Designing a nanobody against a PilZ domain-containing protein

The target is a PilZ domain-containing protein, with this sequence: MNRLRFLRSPSPAPRPRRFAYPVPWRVDRSAAPHLRLVNDGREPLSGVTVSVAGGSRLRVSGPSSVQPGEAVRASVSGRHPERDTVLVVRWFPPDGREYLWQISL

The starting nanobody, numbered sequentially along its chain, is: QVQLQESGGGLVQAGGSLRLSCAASGSIIRFKFMGWYRQAPGKQRELVAVIKRGKPVYADSVKGRFTISRDNAKNTVYLQMDSLRPEDTAVYYCNAKLSEDYPEGYWGQGTQVTVSS

Structure prediction before any mutation:
């Protein structure tokens, strides 16, 4: 189907993968509660967003197109963010597939 | 090979309830995350609810109205949806992951939920 400028995600149906695709992000927690999501892969990642579930508040800064070595910063606040928070990181590598990655703090 | 099968979607009036089920078949695998995403027309797929090591976590938009639960013996996750609103209209997808190291995990084919006003 069309790959339009709207960056619409690929088909919602399961998509077979011929080989594993490891998460390209390194999560740097050294300055908690400020997290850095560093692109440790070899490809630029586009459409990068971070969202939160679990009652915590989230502030995100950084580019939505993240080159190798660049980072997105996420600051999470709440009563018990380690216990109660799930972040969802969304990105598109150059092949255009949408990836959704759930992380805990 | 693991397959996820959603069921329980359908058409319901606002204020109504539905219960979604997602059964995992194939090898016996204990998933680290099992949960639900949804995608409304023209929107990005968003997390609805997930069980992380026995603890439910909800998107703010559904908290207090939706309840996720898991039956480990049946390798099944449920989503009880109460006080449904038209904005809950979406395709609901079951998702399961073994670890945080790989983003793809397993996805169901989706089940349509339509909430009429």

Every structure and every change in binding described here comes from computation, not from experiment.

What does V to R at position 57 of the nanobody do? The mutant is expected to be a weaker binder. In CDR2, V57 rests against the target's A53 and V86. Arginine keeps those contacts, reaches G54 and D84, and hydrogen bonds to the target backbone at R83 and D84. However, the binder's E104 loses its hydrogen bond to target Y99, and a charged group may suit this partly hydrophobic patch poorly. The starting design remains the incumbent.

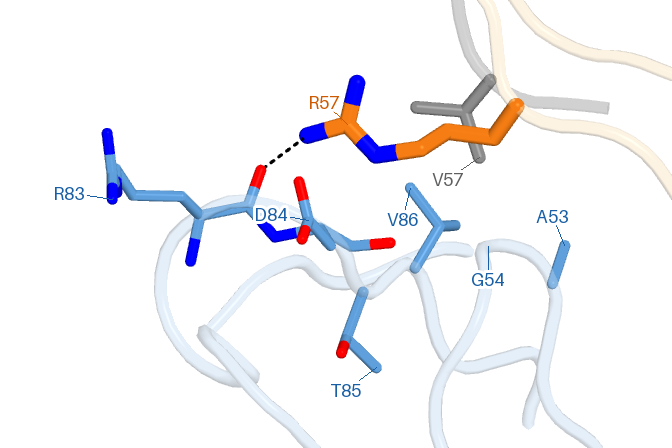
V to R at position 57 near target A53, D84 and V86, with the old side chain gray, the new one orange and target residues blue. These views use one predicted model apiece and draw its polar contacts as dashes; a bond that most other predictions lack is treated as absent in the text.

How does the binder fare with K to Y at position 55 and E to F at position 104? Predicted binding is weaker. In CDR2, tyrosine lies against the target's R83, relieving a pairing of like charges but giving up lysine's salt bridge to D84. In CDR3, phenylalanine trades glutamate's hydrogen bond to target Y99 for contact with A20. The pose shifts, and the lost polar links may outweigh the new aromatic contacts.

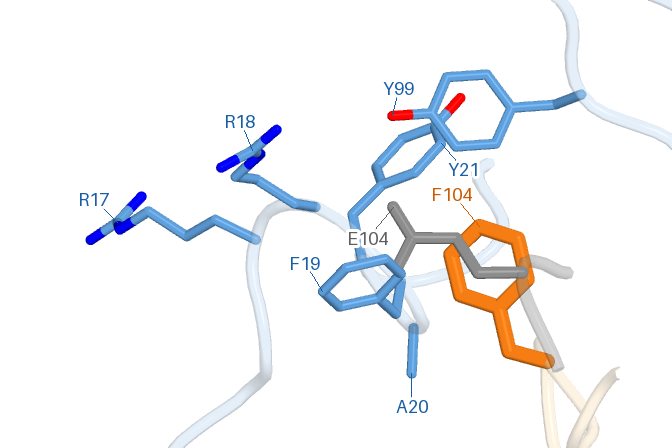
E to F at position 104, with target A20, Y21 and Y99.

What about F to Y at position 33 with Y to N at position 102? The modelled interface deteriorates. CDR1 residue 33 only grazes the target's Q102 either way. The binder's Y102, though, covers target A20, Y21 and P22, while the small, polar asparagine finds no lasting partner. The backbone hydrogen bond from binder D101 to target V23 also goes, making the CDR3 replacement the likelier cause.

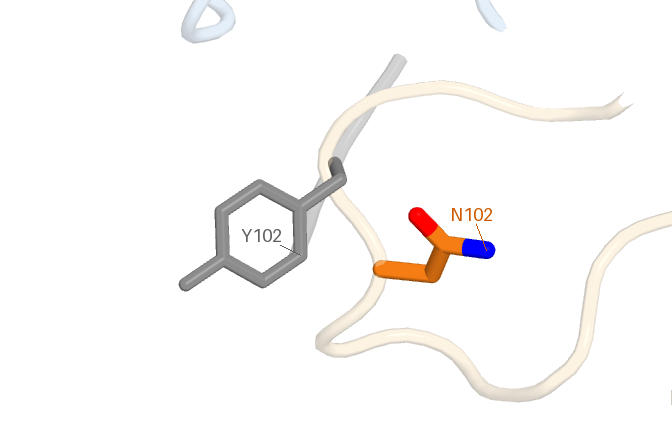
Y to N at position 102, with the old binder laid onto the new pose and no target residue near enough to draw.

What happens with N to L at position 95 and Y to I at position 102? The pair is predicted to be severely damaging. Residue 95, at the base of CDR3, hardly meets the target's Q102 before or after. Isoleucine abandons the tyrosine's patch and only brushes target V23 and W101. The binder's K55 loses its salt bridge too, and its R45 and K97 lose their links to target L100.

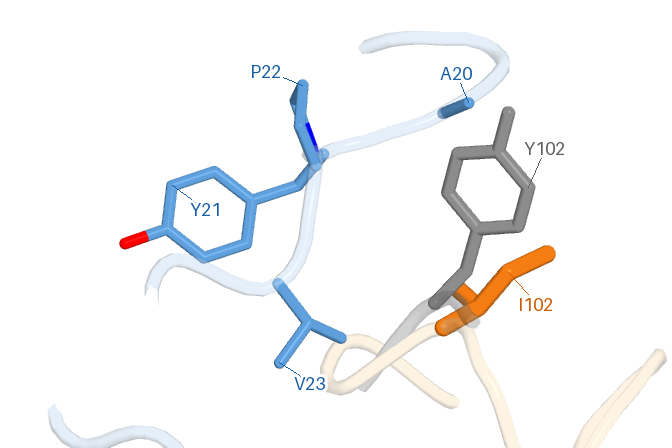
Y to I at position 102, with target A20, Y21, P22 and V23.

And if N to L at position 95 comes with P to I at position 103? This mutant is expected to be a much weaker binder. Isoleucine touches the same target residues as proline, namely Y21, V23, W91 and Y99, yet the binder's D101 and K97 lose their hydrogen bonds to the target backbone. Leucine 95 is shared with the previous mutant and may disturb how CDR3 sits, though neither mutant isolates it.

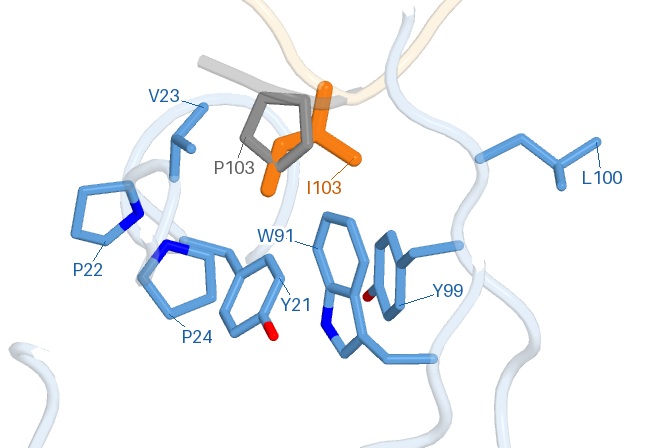
P to I at position 103, with target Y21, V23, W91 and Y99.

Does E to D at position 100 matter? Predicted binding is essentially unchanged. This CDR3 residue hydrogen bonds to the target's W101 through its own backbone, which a shorter acid can do equally well. The incumbent stays.

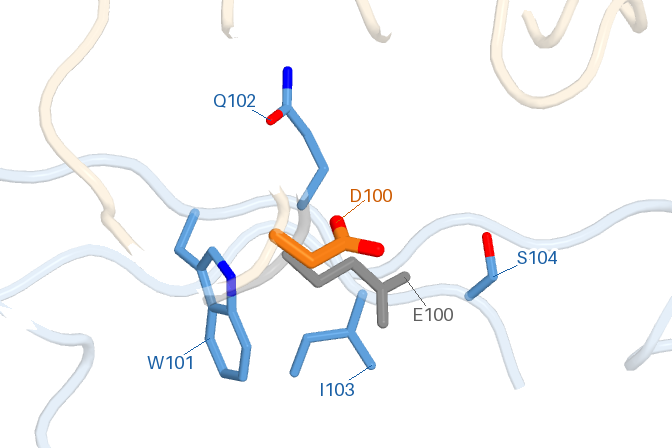
E to D at position 100, with target W101, Q102, I103 and S104.

What comes of E to T at position 100 with P to Y at position 103? The combination is predicted to be tolerated, with no clear gain. Threonine keeps the backbone bond to target W101 and touches S104, while tyrosine leaves proline's hydrophobic cluster for target A20 and P22. The binder's Y102 gains a backbone bond to target V23, but its Y37 and K52 lose bonds to target Q102 and S104. The exchanges seem to cancel.

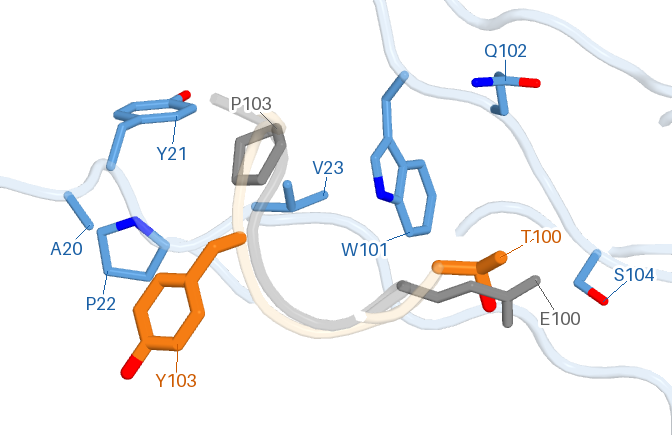
E to T at position 100 and P to Y at position 103, with target A20, P22, W101 and S104.

What is the effect of K to S at position 97? The modelled interface improves. Lysine in this CDR3 position hydrogen bonds to the backbone of target L100, whereas serine makes no persistent contact. The binder's F33, however, now settles against target Q102. Perhaps the long, charged lysine costs more in crowding or burial than its bond repays. This mutant becomes the incumbent.

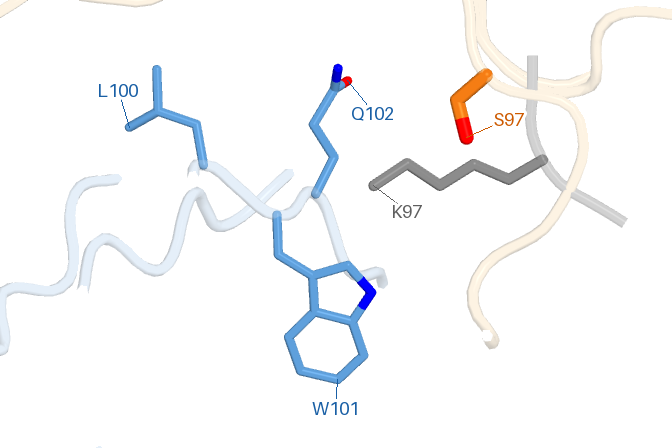
K to S at position 97, with target L100, W101 and Q102.

How do V to N at position 57 and G to A at position 105 affect the new incumbent? Predicted binding is far weaker. Asparagine still meets the target's A53 and V86, but brings a polar amide to nonpolar side chains. Alanine, in CDR3, gains a backbone bond to target E98 and contact with E98 and L100, which glycine lacked. These arise in a different pose, so the added contacts may come at the expense of the overall fit.

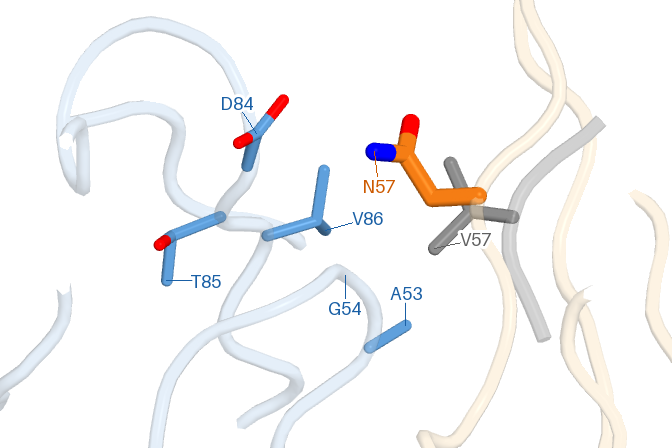
V to N at position 57, with target A53, G54 and V86.

What follows from K to H at position 52 with S to Q at position 97? The mutant is expected to be a stronger binder. In the incumbent, CDR2's K52 touches target V86 and bonds to the backbone of T85. With a shift in pose, histidine keeps V86 and bonds to S104 instead. Glutamine reaches where serine did not, lying against the target's Q102 and hydrogen bonding to both its side chain and its backbone. Either replacement could be responsible, and both pass into the new incumbent.

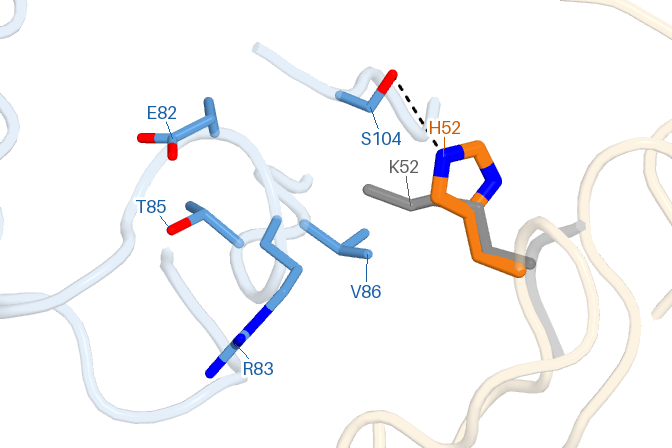
K to H at position 52, with target T85, V86 and S104.

Where do F to M at position 33 and Y to P at position 102 lead? The modelled interface deteriorates sharply. The binder's F33 now sits against target V86, Q102 and I103, and methionine keeps only Q102 while adding S104. Proline loses the tyrosine's hold on target A20 and P22. The pose moves, and hydrogen bonds from binder H52 and Y58 to target S104 and G54 break. Both aromatic rings may help seat the nanobody.

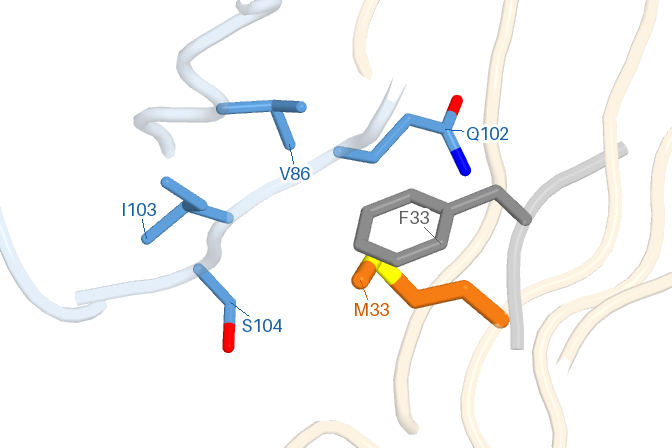
F to M at position 33, with target V86, Q102, I103 and S104.

What about F to V at position 33 with G to Y at position 105? This is predicted to be highly damaging. Valine seems too short to fill the ring's place and only skims the target's Q102. Tyrosine adds contact with target Y99, but the pose shifts, and the binder's framework residues Y37 and R45 lose their close fit against target Q102 and L100. The H52 bond to target S104 goes as well.

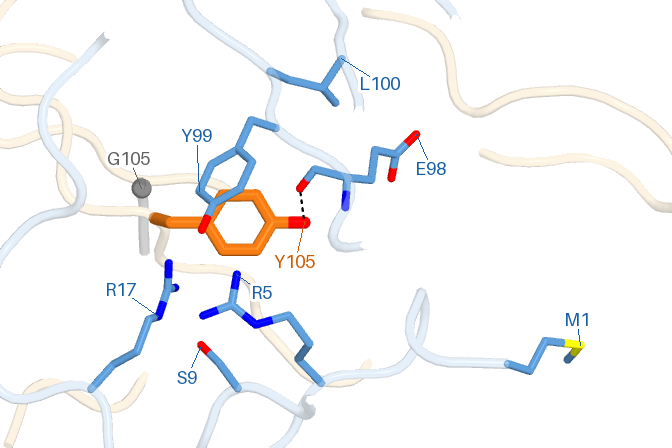
G to Y at position 105, with target E98, Y99 and L100.

How does Q to E at position 97 compare? Predicted binding is weaker. Glutamate keeps a hydrogen bond to the target's Q102 but loses the backbone bond and the close contact, and binder E100 loses its bonds to target S104. Glutamine's amide can both donate and accept hydrogen bonds, whereas a charged carboxylate only accepts, which plausibly explains the difference. Glutamine stays.

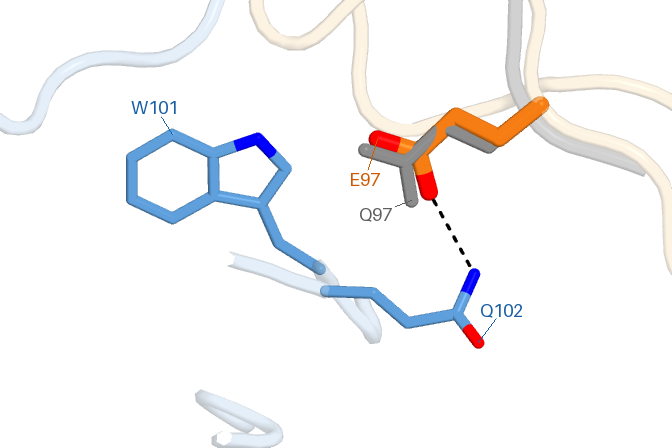
Q to E at position 97, with target W101 and Q102 and the old binder laid onto the new pose.

What do E to T at position 100 and P to Y at position 103 do in this incumbent? The modelled interface is about as good as before. Threonine gives up glutamate's bonds to target W101 and S104 and its contact with I103. In a shifted pose, tyrosine lies against target Y21, Y99, L100 and W101 and bonds to the backbone at Y21 and L100, which may compensate. The pair is not kept.

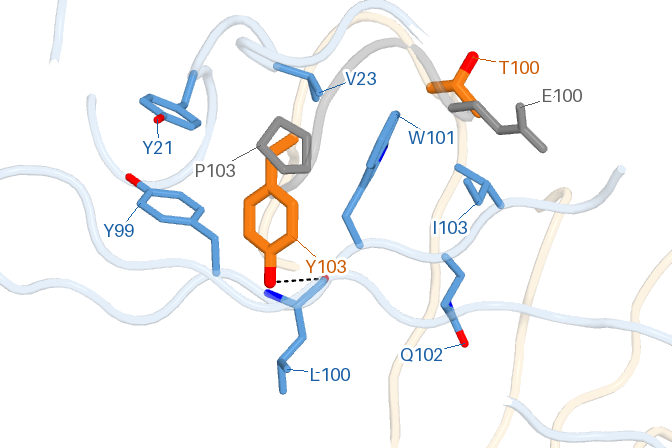
E to T at position 100 and P to Y at position 103, with target Y21, Y99, L100 and W101.

What results from V to I at position 57 with P to S at position 103? The mutant is expected to bind about as well as the incumbent, which stays. Isoleucine preserves valine's contacts with target A53 and V86. Serine gives up proline's hydrophobic contacts but bonds through its backbone to target W101. As the pose shifts, binder Y102 gains a backbone bond to target V23 and binder Y58 loses its own to G54. CDR3 appears able to rearrange without proline.

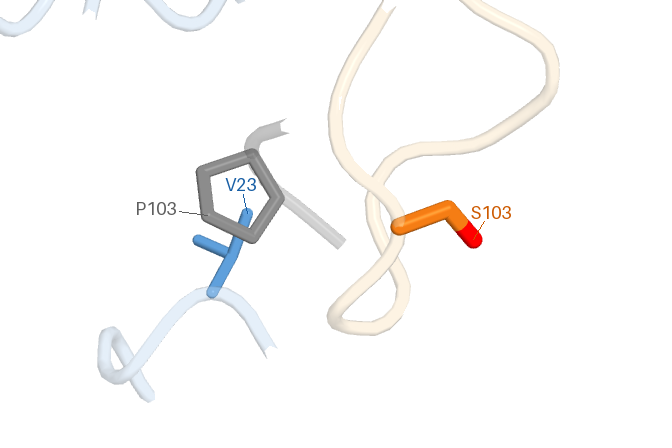
P to S at position 103, with target V23 and the old binder laid onto the new pose.

Do R to N at position 53 and Y to W at position 106 make a difference? Both together are predicted to be tolerated, without benefit, and are left behind. CDR2's R53 only brushes the target's S104, and asparagine has no regular partner. Neither aromatic residue at CDR3 position 106 engages the target consistently, so little is at stake.

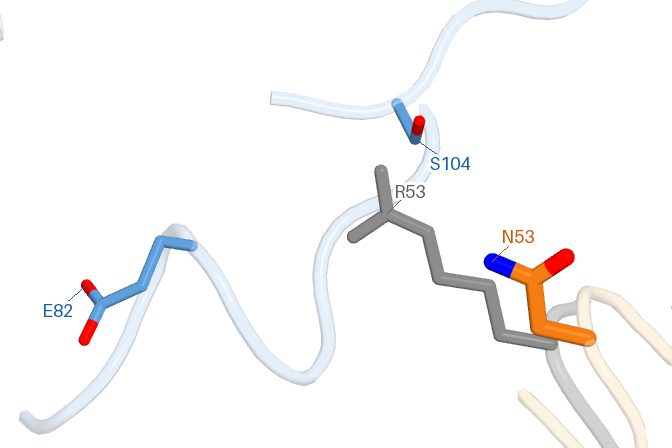
R to N at position 53, with target E82 and S104.

What happens with V to F at position 57 and G to S at position 105? The pair is predicted to be advantageous and becomes the incumbent. Phenylalanine keeps target A53 and V86 and spreads over G54, D84 and T85. The pose shifts, and binder K55 and K63 bond to the target backbone at R83 and G54. Serine, like glycine, has no lasting contact, so the ring is the likelier contributor. It may offer arginine's broad coverage without the charge.

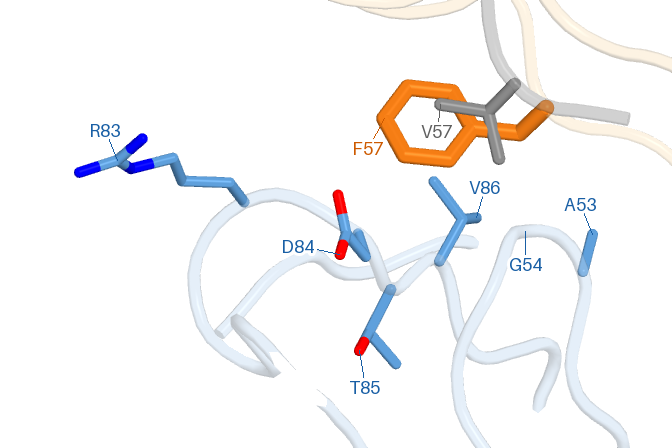
V to F at position 57, with target A53, G54, D84, T85 and V86.

What of F to Y at position 33 with Y to F at position 58? Predicted binding hardly changes, and the incumbent holds. Tyrosine 33 keeps the ring's contacts with target V86, Q102 and I103 and adds hydrogen bonds to S104, which may merely replace bonds to water. CDR2 residue 58 binds target G54 backbone to backbone, so its hydroxyl appears dispensable.

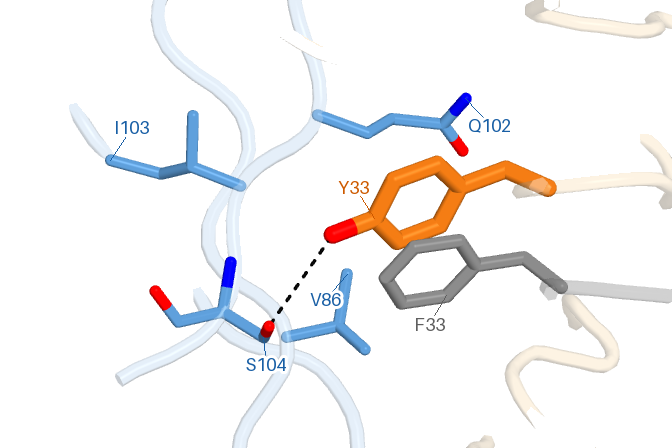
F to Y at position 33, with target V86, Q102, I103 and S104.

The best design carries K to H at position 52, V to F at position 57, K to Q at position 97 and G to S at position 105. It is expected to be a much stronger binder than the starting nanobody, and its interface is modelled with confidence.

Its sequence is: QVQLQESGGGLVQAGGSLRLSCAASGSIIRFKFMGWYRQAPGKQRELVAVIHRGKPFYADSVKGRFTISRDNAKNTVYLQMDSLRPEDTAVYYCNAQLSEDYPESYWGQGTQVTVSS

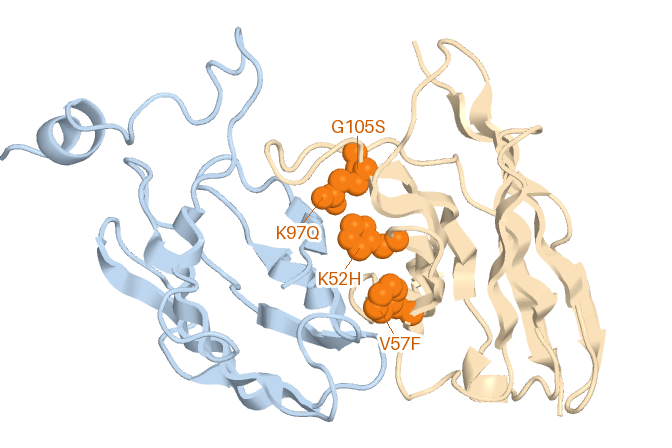
The final complex, with the target pale blue, the binder pale orange and side chains that differ from the start as orange spheres.

The predictions favor a binder that covers the target's exposed strands with nonpolar side chains and meets their polar groups with well-matched hydrogen bonds. Binder position 57 does best with a broad, uncharged ring over target A53 and V86, and position 97 with a neutral amide facing target Q102. An aromatic ring at 33 covers target V86, Q102 and I103, while H52 bonds to target S104 and K55 pairs with target D84. The binder's framework residues Y37, R45, L47 and W107 cover target V88 and L100, and its Y102 holds the target loop at P22.

There is more freedom at binder positions 53, 58, 100, 103 and 106, where some replacements leave predicted binding level. The predictions argue against a charge at 97 or arginine at 57. With less certainty, since these come in pairs, they also disfavor losing the rings at 33 or 102, giving up K55 and E104, or placing leucine at 95, asparagine at 57, or alanine or tyrosine at 105. An added contact seems to help only when the rest of the interface stays well seated.